Editing a nanobody against a Tsukamurella PemK/MazF toxin

A loop proline was the most distinctive residue of this site, presenting a rigid, nonpolar ring beside a backbone carbonyl that could accept a hydrogen bond. It belonged to the target, a type II toxin-antitoxin system PemK/MazF family toxin from Tsukamurella. Every structure and binding outcome here was predicted by computation, and none came from an experiment.

Target sequence: MKRGEIWTGAGSGRASKPRPVVILQSDYFDATEAVTVCFLTSSERAMPLLRVPVPASPENGLSQDSWAMIDAVTTLKRANLRERVGVLEREHLITIGQRIPMFLGLAE

Starting nanobody sequence: QVQLVESGGGLVQAGGSLRLSCAASGSISDFYRLGWYRQAPGKQRELVAVIDNKGRTFYADSVEGRSTISSDNAKNTVYLQLSSLKPEDTAVYYCNARRAGPDGDDGDYSYWGQGTQVTVSS

A model of the two together, with the target as the first chain:
């Protein structure tokens, strides 16, 4: 599990899983029980600073065009993330990394 | 429920080629993403190649330029052609198919085969 990977709680052949997440936590902190992530949604909203567009691609493995939710950064147990779906494109990961400090008031 | 069965593995000399096949028990046109993954002993499973329902492909850096993924909807089969094989390509190769859930936020269905062993000797 590495920064920029997209994971889900999906099991093989099962429905009704948590939304996909992108791993935000630095690889230097890979031994923590929980991991800091950002949720992805397929529901478009007109929130340009709080939604980073992520078009579906074979690399990222998303089934639909999605948006990273800058206001939905959270911590999840690593054990609850069961399947790696793909890897987020570098340009989108960079954009998310620029938005989170602004959202948290750290870019003042 | 879809079953996936891989074949075409075996022992191959370094520099050689092989084609892996993945036969599906149902229509592969229902899946938005088909792919090949591999796992060497003591390592995590890694992506090798994927193809989506628009024909777009993505290859891991380790096999780019020497692998081709393709699908045949009439035969419900996904292929991986590997060439210029190296000892580090030794792994169990798994076929994966993903079907979209009813809504994008409900998660997707993922199906895996049992795997086929590929061994590359020097």
């Amino acid at each position: 599990m590495k920064r920029g990977e997209i994971w889900t709680g999906a099991g093989s052949g099962r429905a009704s899983k948590p939304r996909p997440v992108v791993i935000l936590q630095s690889d230097y902190f890979d031994a923590t029980e929980a991991v800091t992530v950002c949720f992805l949604t397929s529901s478009e909203r007109a929130m340009p600073l709080l939604r980073v567009p992520v078009p579906a691609s074979p690399e990222n493995g998303l089934s639909q065009d999605s948006w990273a939710m800058i206001d939905a950064v959270t911590t999840l147990k690593r054990a609850n993330l069961r399947e790696r779906v793909g890897v987020l494109e570098r340009e989108h990961l960079i954009t998310i990394g620029q938005r989170i400090p602004m959202f948290l008031g750290l870019a003042e | 429920q879809v079953q996936l069965v891989e074949s075409g593995g075996g022992l191959v000399q370094a520099g050689g080629s092989l084609r892996l096949s993945c036969a599906a028990s149902g229509s592969i046109s229902d899946f938005y993403r088909l792919g090949w993954y591999r796992q060497a002993p003591g390592k995590q499973r890694e992506l090798v190649a994927v193809i989506d329902n628009k024909g777009r492909t993505f290859y891991a850096d380790s096999v780019e330029g020497r692998s081709t993924i393709s699908s045949d909807n009439a035969k419900n089969t996904v292929y991986l052609q590997l060439s210029s094989l190296k000892p580090e390509d030794t792994a169990v190769y798994y076929c994966n198919a993903r079907r979209a859930g009813p809504d994008g936020d409900d998660g997707d269905y993922s199906y895996w085969g049992q795997g086929t062993q590929v061994t590359v000797s020097s």

Numbering ran sequentially along each chain rather than by an antibody scheme. At the start, the binder's CDR2 lay against that proline, target Pro58, and CDR1 met target Gly61 to Ser63. CDR3 reached target Arg19, Thr41, Ser42, Glu83 and Val85, among others. All edits were to the binder, and each variant was built on and compared with the working design, the best so far.

Variant 1. Leucine in place of Arg56, in CDR2, sent computed binding sharply down. The arginine had packed against target Pro58 and hydrogen-bonded to the backbone of target Ala56. Leucine's side chain could offer no such bond, a plausible reason why no reliable complex emerged.

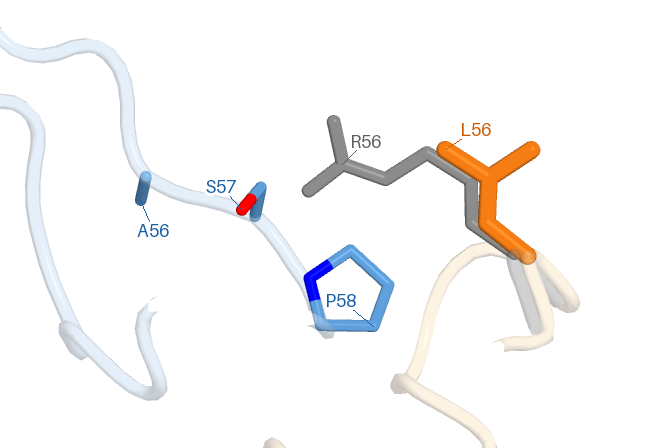
Leucine (orange) in place of the binder's Arg56 (gray), with target Ala56, Ser57 and Pro58 (blue). Each close-up shows one of several predicted models, with close polar atoms joined by dashes; some don't hold up in repeat predictions, and the text doesn't count them.

Variant 2. Leucine in place of Tyr32 in CDR1, with histidine for Ala100 and phenylalanine for Tyr109 in CDR3, ranked far worse. Tyr32 had bonded to the target's Gly61 backbone and rested on Leu62 and Ser63. Ala100 had grazed target Ser63, and Tyr109 had packed against target Ala15. The variant could not be placed with confidence, and no single edit could be blamed.

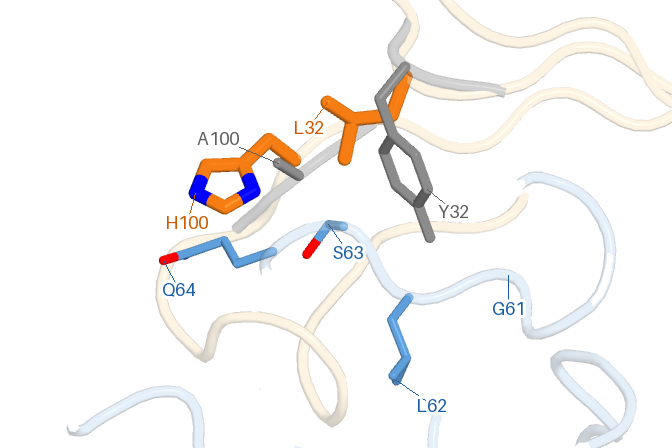
Leucine for Tyr32 and histidine for Ala100, laid onto the earlier pose, with target Gly61 to Gln64.

Variant 3. With tyrosine in place of Asp103, in CDR3, predicted affinity fell steeply. The aspartate had only brushed target Gln64, so its contacts did not explain why the pose became uncertain. Perhaps the loop could not accommodate a large ring there.

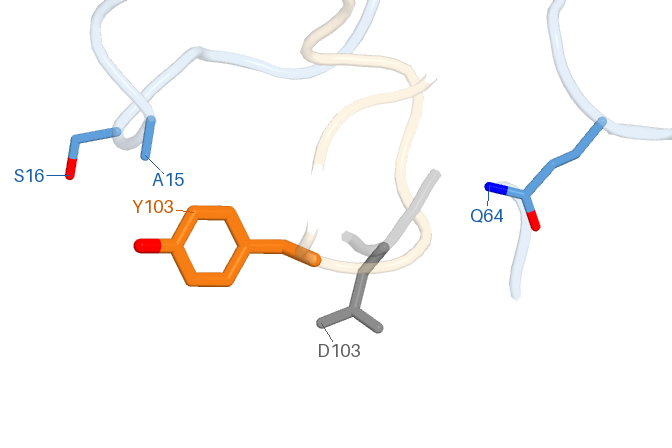
Tyrosine in place of Asp103, with target Ala15, Ser16 and Gln64.

Variant 4. Methionine in place of Gly107, histidine for Asp108 and glutamine for Ser110, all in CDR3, made the modelled interaction much weaker. Gly107 had scarcely met target Lys17, but Asp108 had hydrogen-bonded to target Ser63, and Ser110 to target Glu83 and the Gly13 backbone. No dependable pose remained. Disturbed bonds or the loss of glycine's flexibility could have been responsible.

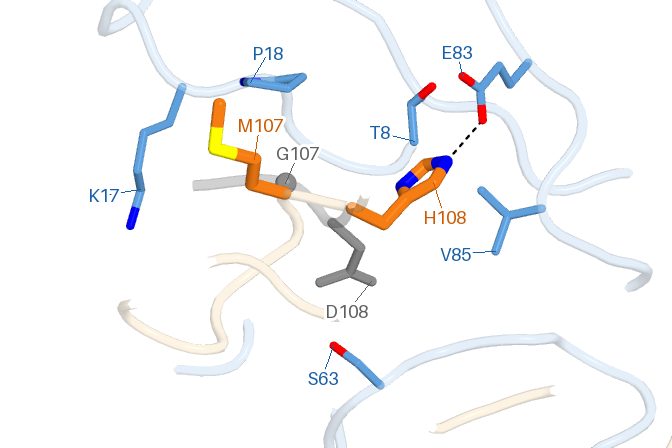
Methionine for Gly107 and histidine for Asp108, with target residues including Lys17, Ser63 and Glu83.

Variant 5. Lysine in place of Arg56 was far inferior by the score. It kept the positive charge but gave no trustworthy complex. Charge alone therefore seemed insufficient: bonding to target Ala56 while lying against Pro58 probably called for arginine's longer reach and flat guanidinium group.

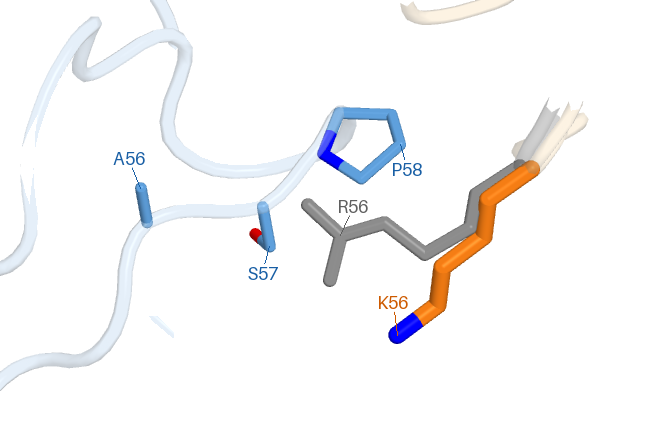
Lysine in place of the binder's Arg56, with target Ala56, Ser57 and Pro58.

Variant 6. Lysine in place of Arg33 in CDR1, with isoleucine for Ala100 and serine for Asp103, ranked much worse. Arg33 had packed on target Gly61 and bonded to the backbones of target Pro58 and Val85, while the other two had been peripheral. Lysine might have struggled to span both backbone sites, but three edits and an unresolved pose left that unproven.

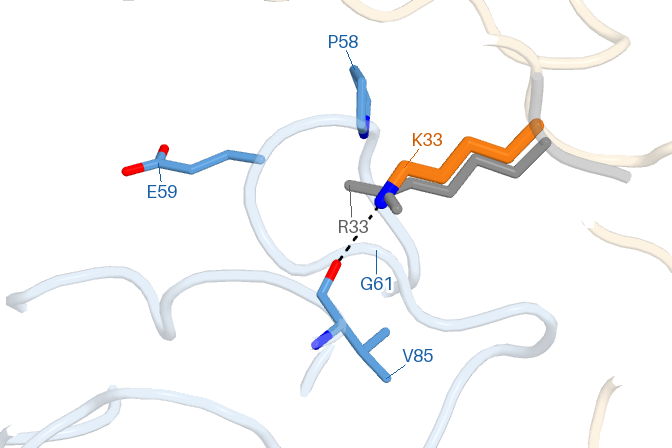
Lysine in place of Arg33, with target Pro58, Glu59, Gly61 and Val85.

Variant 7. Leucine in place of Asp106, in CDR3, raised predicted affinity, and this became the working design. The aspartate had hardly touched target Ser16 and Lys17, whereas the leucine packed against target Val85 in a shifted pose. The binder's Asp105 lost its salt bridge to target Arg19 and its hydrogen bonds to Thr41 and the Ser42 backbone. Replacing a little-used charge with hydrophobic contact apparently outweighed those losses.

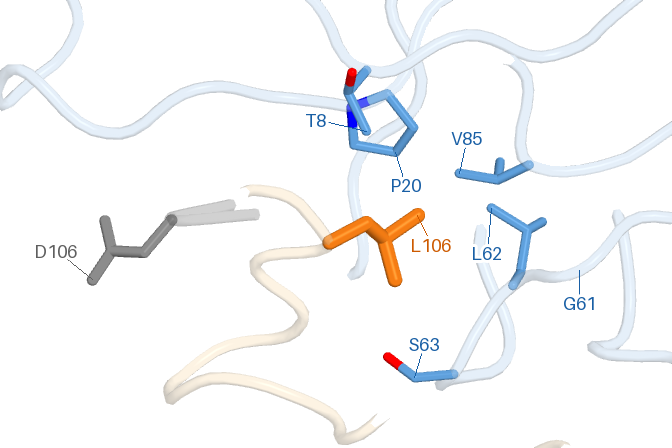
Leucine in place of Asp106, the old binder laid onto the new pose, with target residues including Pro20, Leu62 and Val85.

Variant 8. Tryptophan in place of Arg33, aspartate for Val50 in CDR2 and alanine for Ser110 drove computed binding far down. The edits removed the arginine that bonded to target Pro58 and Val85, put a charge where valine had packed against Pro58, and deleted the hydroxyl that served target Glu83. Any of these could have accounted for the lack of a credible pose.

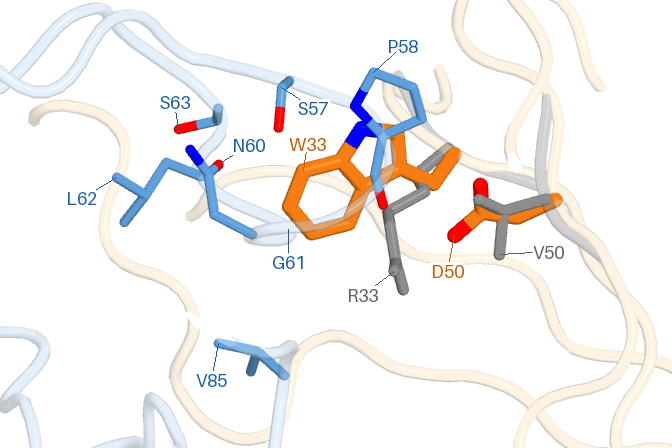
Tryptophan for Arg33 and aspartate for Val50, laid onto the earlier pose, with target residues including Pro58, Gly61 and Val85.

Variant 9. With lysine in place of the binder's Phe58, in CDR2, the modelled interaction got much weaker. The phenyl ring had covered target Pro58 and Glu59. Although lysine complemented the glutamate's charge, no convincing complex formed, suggesting that the broad aromatic face was worth more.

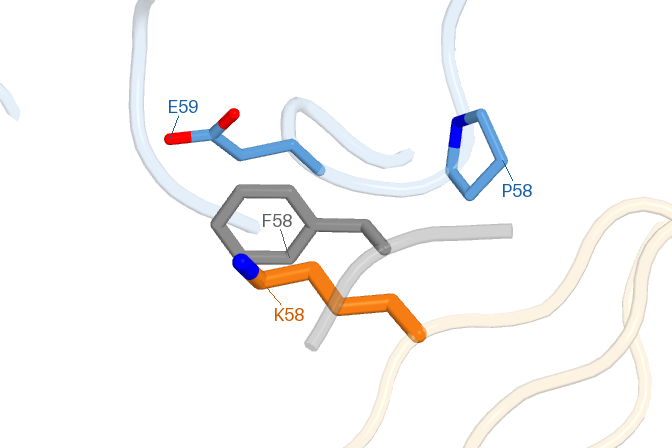
Lysine in place of the binder's Phe58, with target Pro58 and Glu59.

Variant 10. Glutamine in place of Arg56 ranked worse. It still packed against target Pro58 but made no hydrogen bond to the Ala56 backbone. Together with the leucine and lysine results, this suggested that arginine's particular length and bonding geometry suited the position.

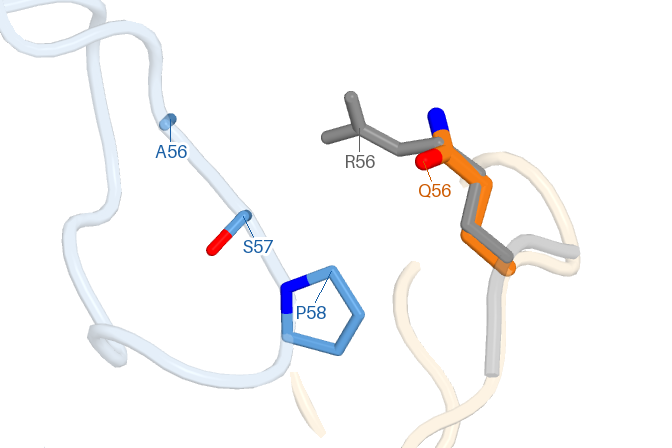
Glutamine in place of the binder's Arg56, with target Ala56, Ser57 and Pro58.

Variant 11. Serine in place of Tyr32 cut predicted affinity sharply and left the pose in doubt. Serine retained a hydroxyl but was probably too short either to reach the target's Gly61 backbone or to cover Leu62 and Ser63 as the ring had.

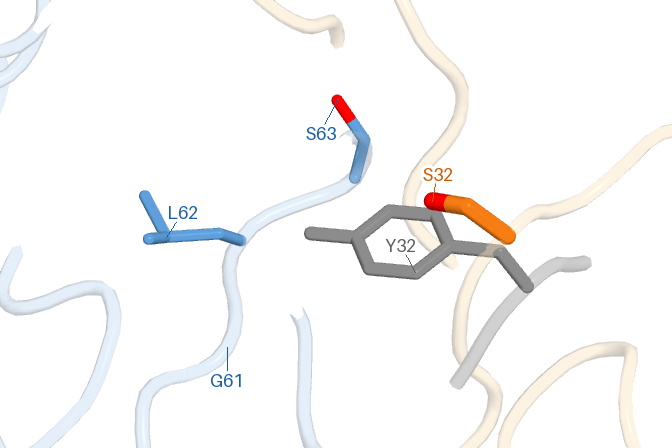
Serine in place of Tyr32, with target Gly61, Leu62 and Ser63.

Variant 12. Phenylalanine in place of Asp108 strengthened the modelled interaction and was carried forward. The aspartate had by then formed a salt bridge with target Arg82. The phenylalanine instead packed on target Ser16, Glu83 and Val85 and hydrogen-bonded to Ser16 through its backbone, probably gaining by covering more surface. The pose shifted, and the binder's Leu106 left Val85. Its Arg98, in CDR3, traded a salt bridge with target Glu83 for bonds to the Gly61, Arg84 and Val85 backbones, while its Arg33 lost the bond to Val85.

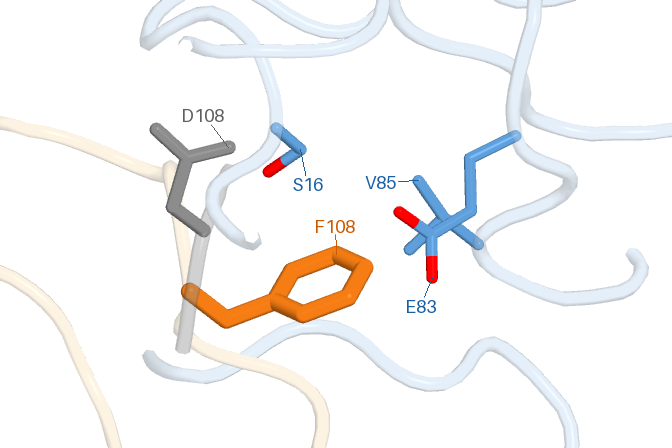
Phenylalanine in place of Asp108, the old binder laid onto the new pose, with target Ser16, Glu83 and Val85.

Variant 13. Phenylalanine in place of Tyr32, with alanine for Gly104 and aspartate for Tyr111 in CDR3, was superior by the score and became the working design. Phe32 gave up the bond to target Gly61 but still packed on Leu62 and Ser63, implying that the hydroxyl was dispensable. Gly104 had skimmed target Ser42 and Gln64, whereas alanine settled against target Pro18. Tyr111 had lain on target Arg14, and the aspartate found no lasting partner.

Elsewhere, the binder's Arg98 regained its salt bridge to target Glu83, and its Asp103 packed on target Ala15 and made a backbone bond to Ser16. Lost were Arg98's bond to target Gly61, Asp105's packing on target Pro18 and one of Phe108's backbone bonds to target Ser16. The gain could not be assigned to one edit.

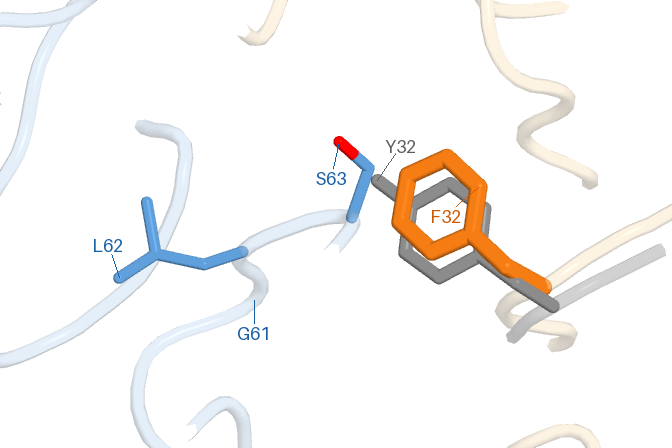
Phenylalanine in place of Tyr32, with target Gly61, Leu62 and Ser63.

Variant 14. Tyrosine in place of Phe32, isoleucine for Arg33 and aspartate for Leu106 ranked far worse. Tyrosine restored the bond to target Gly61, while isoleucine touched Gly61 but lost the bond to Pro58. Leu106 had by now nestled among target Pro20, Leu40, Thr41, Ser42 and Gln64; aspartate kept only Pro20 and added a bond to Ser66. The binder's Arg98 also lost its salt bridge, and Asp103 its contacts with target Ala15 and Ser16. The new polar bonds apparently did not repay these combined losses.

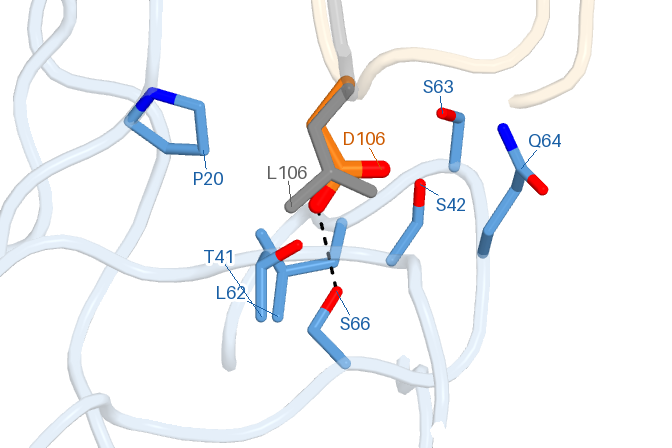
Aspartate in place of Leu106, with target residues including Pro20, Thr41, Ser42, Gln64 and Ser66.

Variant 15. With leucine in place of Ala104, computed binding went down steeply. Alanine had fitted against target Pro18, but leucine held no stable contact. The binder's Arg98 exchanged its salt bridge to target Glu83 for a bond to the Gly61 backbone, and Asp103 again lost target Ala15 and Ser16. Since glycine and alanine had both been tolerated, the extra bulk probably displaced the loop.

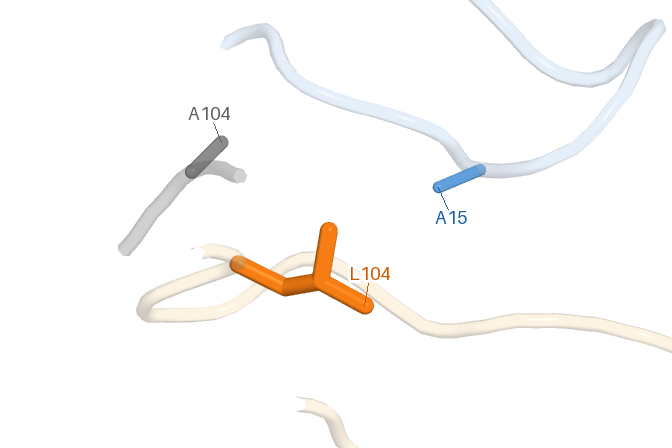
Leucine in place of Ala104, the old binder laid onto the new pose, with target Ala15.

Variant 16. Leucine in place of Arg33, lysine for Phe58 and asparagine for Leu106 made the modelled interaction far weaker. Leu33 touched target Pro58 without bonding to it, and Lys58 kept the ring's partners while adding a salt bridge to target Glu59. Asn106 packed on target Pro20 and Leu62 and bonded to Ser63, Gln64 and Ser66, but left Leu40, Thr41 and Ser42. The binder's Ala104 gained a backbone bond to target Gln64, yet the Arg98 salt bridge and Asp103's contacts with target Ala15 and Ser16 disappeared. Added polar contacts again seemed poor compensation, though the edits could not be separated.

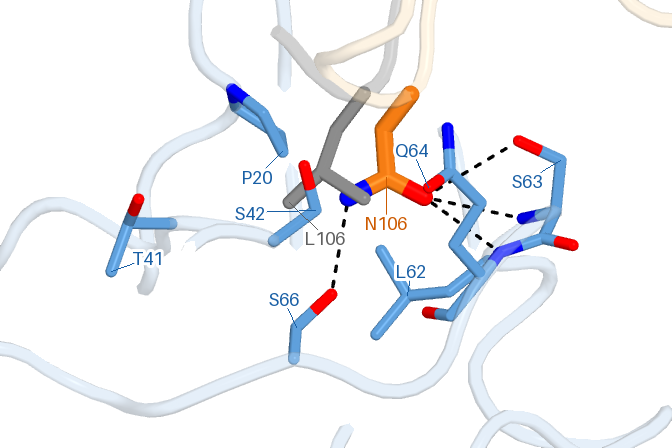
Asparagine in place of Leu106, with target residues including Pro20, Leu62, Ser63, Gln64 and Ser66.

Variant 17. Valine in place of Phe58, histidine for Leu106 and tyrosine for Ser110 lowered predicted affinity greatly. Together they shrank the cover over target Pro58, put a polar ring in the leucine's niche by target Pro20 and Leu40, and replaced the small partner of target Glu83. With no well-defined complex, each remained only a possible cause.

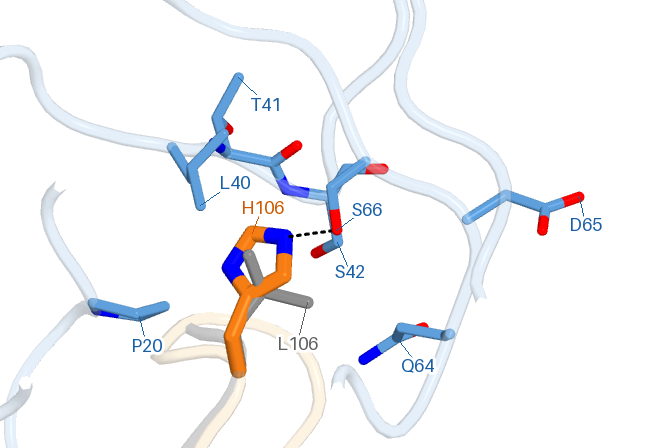
Histidine in place of Leu106, with target residues including Pro20, Leu40, Thr41, Ser42 and Gln64.

The best design overall was variant 13, which ranked far better than the start and had a confidently predicted interface. It carried Phe32, Ala104, Leu106, Phe108 and Asp111.

Final nanobody sequence: QVQLVESGGGLVQAGGSLRLSCAASGSISDFFRLGWYRQAPGKQRELVAVIDNKGRTFYADSVEGRSTISSDNAKNTVYLQLSSLKPEDTAVYYCNARRAGPDADLGFYSDWGQGTQVTVSS

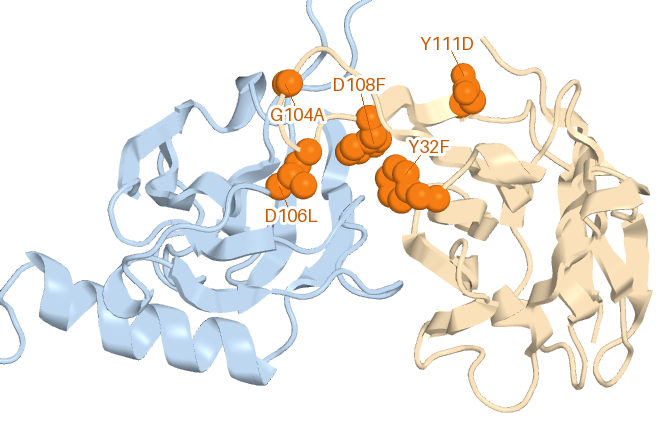
The whole final complex, with the target pale blue, the binder pale orange and the side chains that differed from the start as orange spheres.

Around target Pro58, the predictions favored the binder's aromatic Phe58 and its Arg56, which bonded to the target's Ala56 backbone. Arg33 and Val50 completed that patch, though neither was edited alone. An aromatic ring at binder position 32 suited target Leu62 and Ser63.

In CDR3, they favored hydrophobic side chains at two positions: Leu106 among target Pro20, Leu40 and their neighbors, and Phe108, which finally lay against target Thr8, Lys17, Glu83 and Val85. A small residue at binder position 104 suited target Pro18. Polar support came from Arg98 and Ser110 at target Glu83, Asp103 at target Ser16, and Asp105, once more engaged with target Arg19, Thr41 and Ser42.

The predictions argued against replacing the binder's Arg56, even with lysine, removing the rings at its positions 32 and 58, or adding bulk at 103 or 104. Less certainly, since those edits came in combinations, they also disfavored trading Arg33 or the packing of Leu106 for new polar contacts.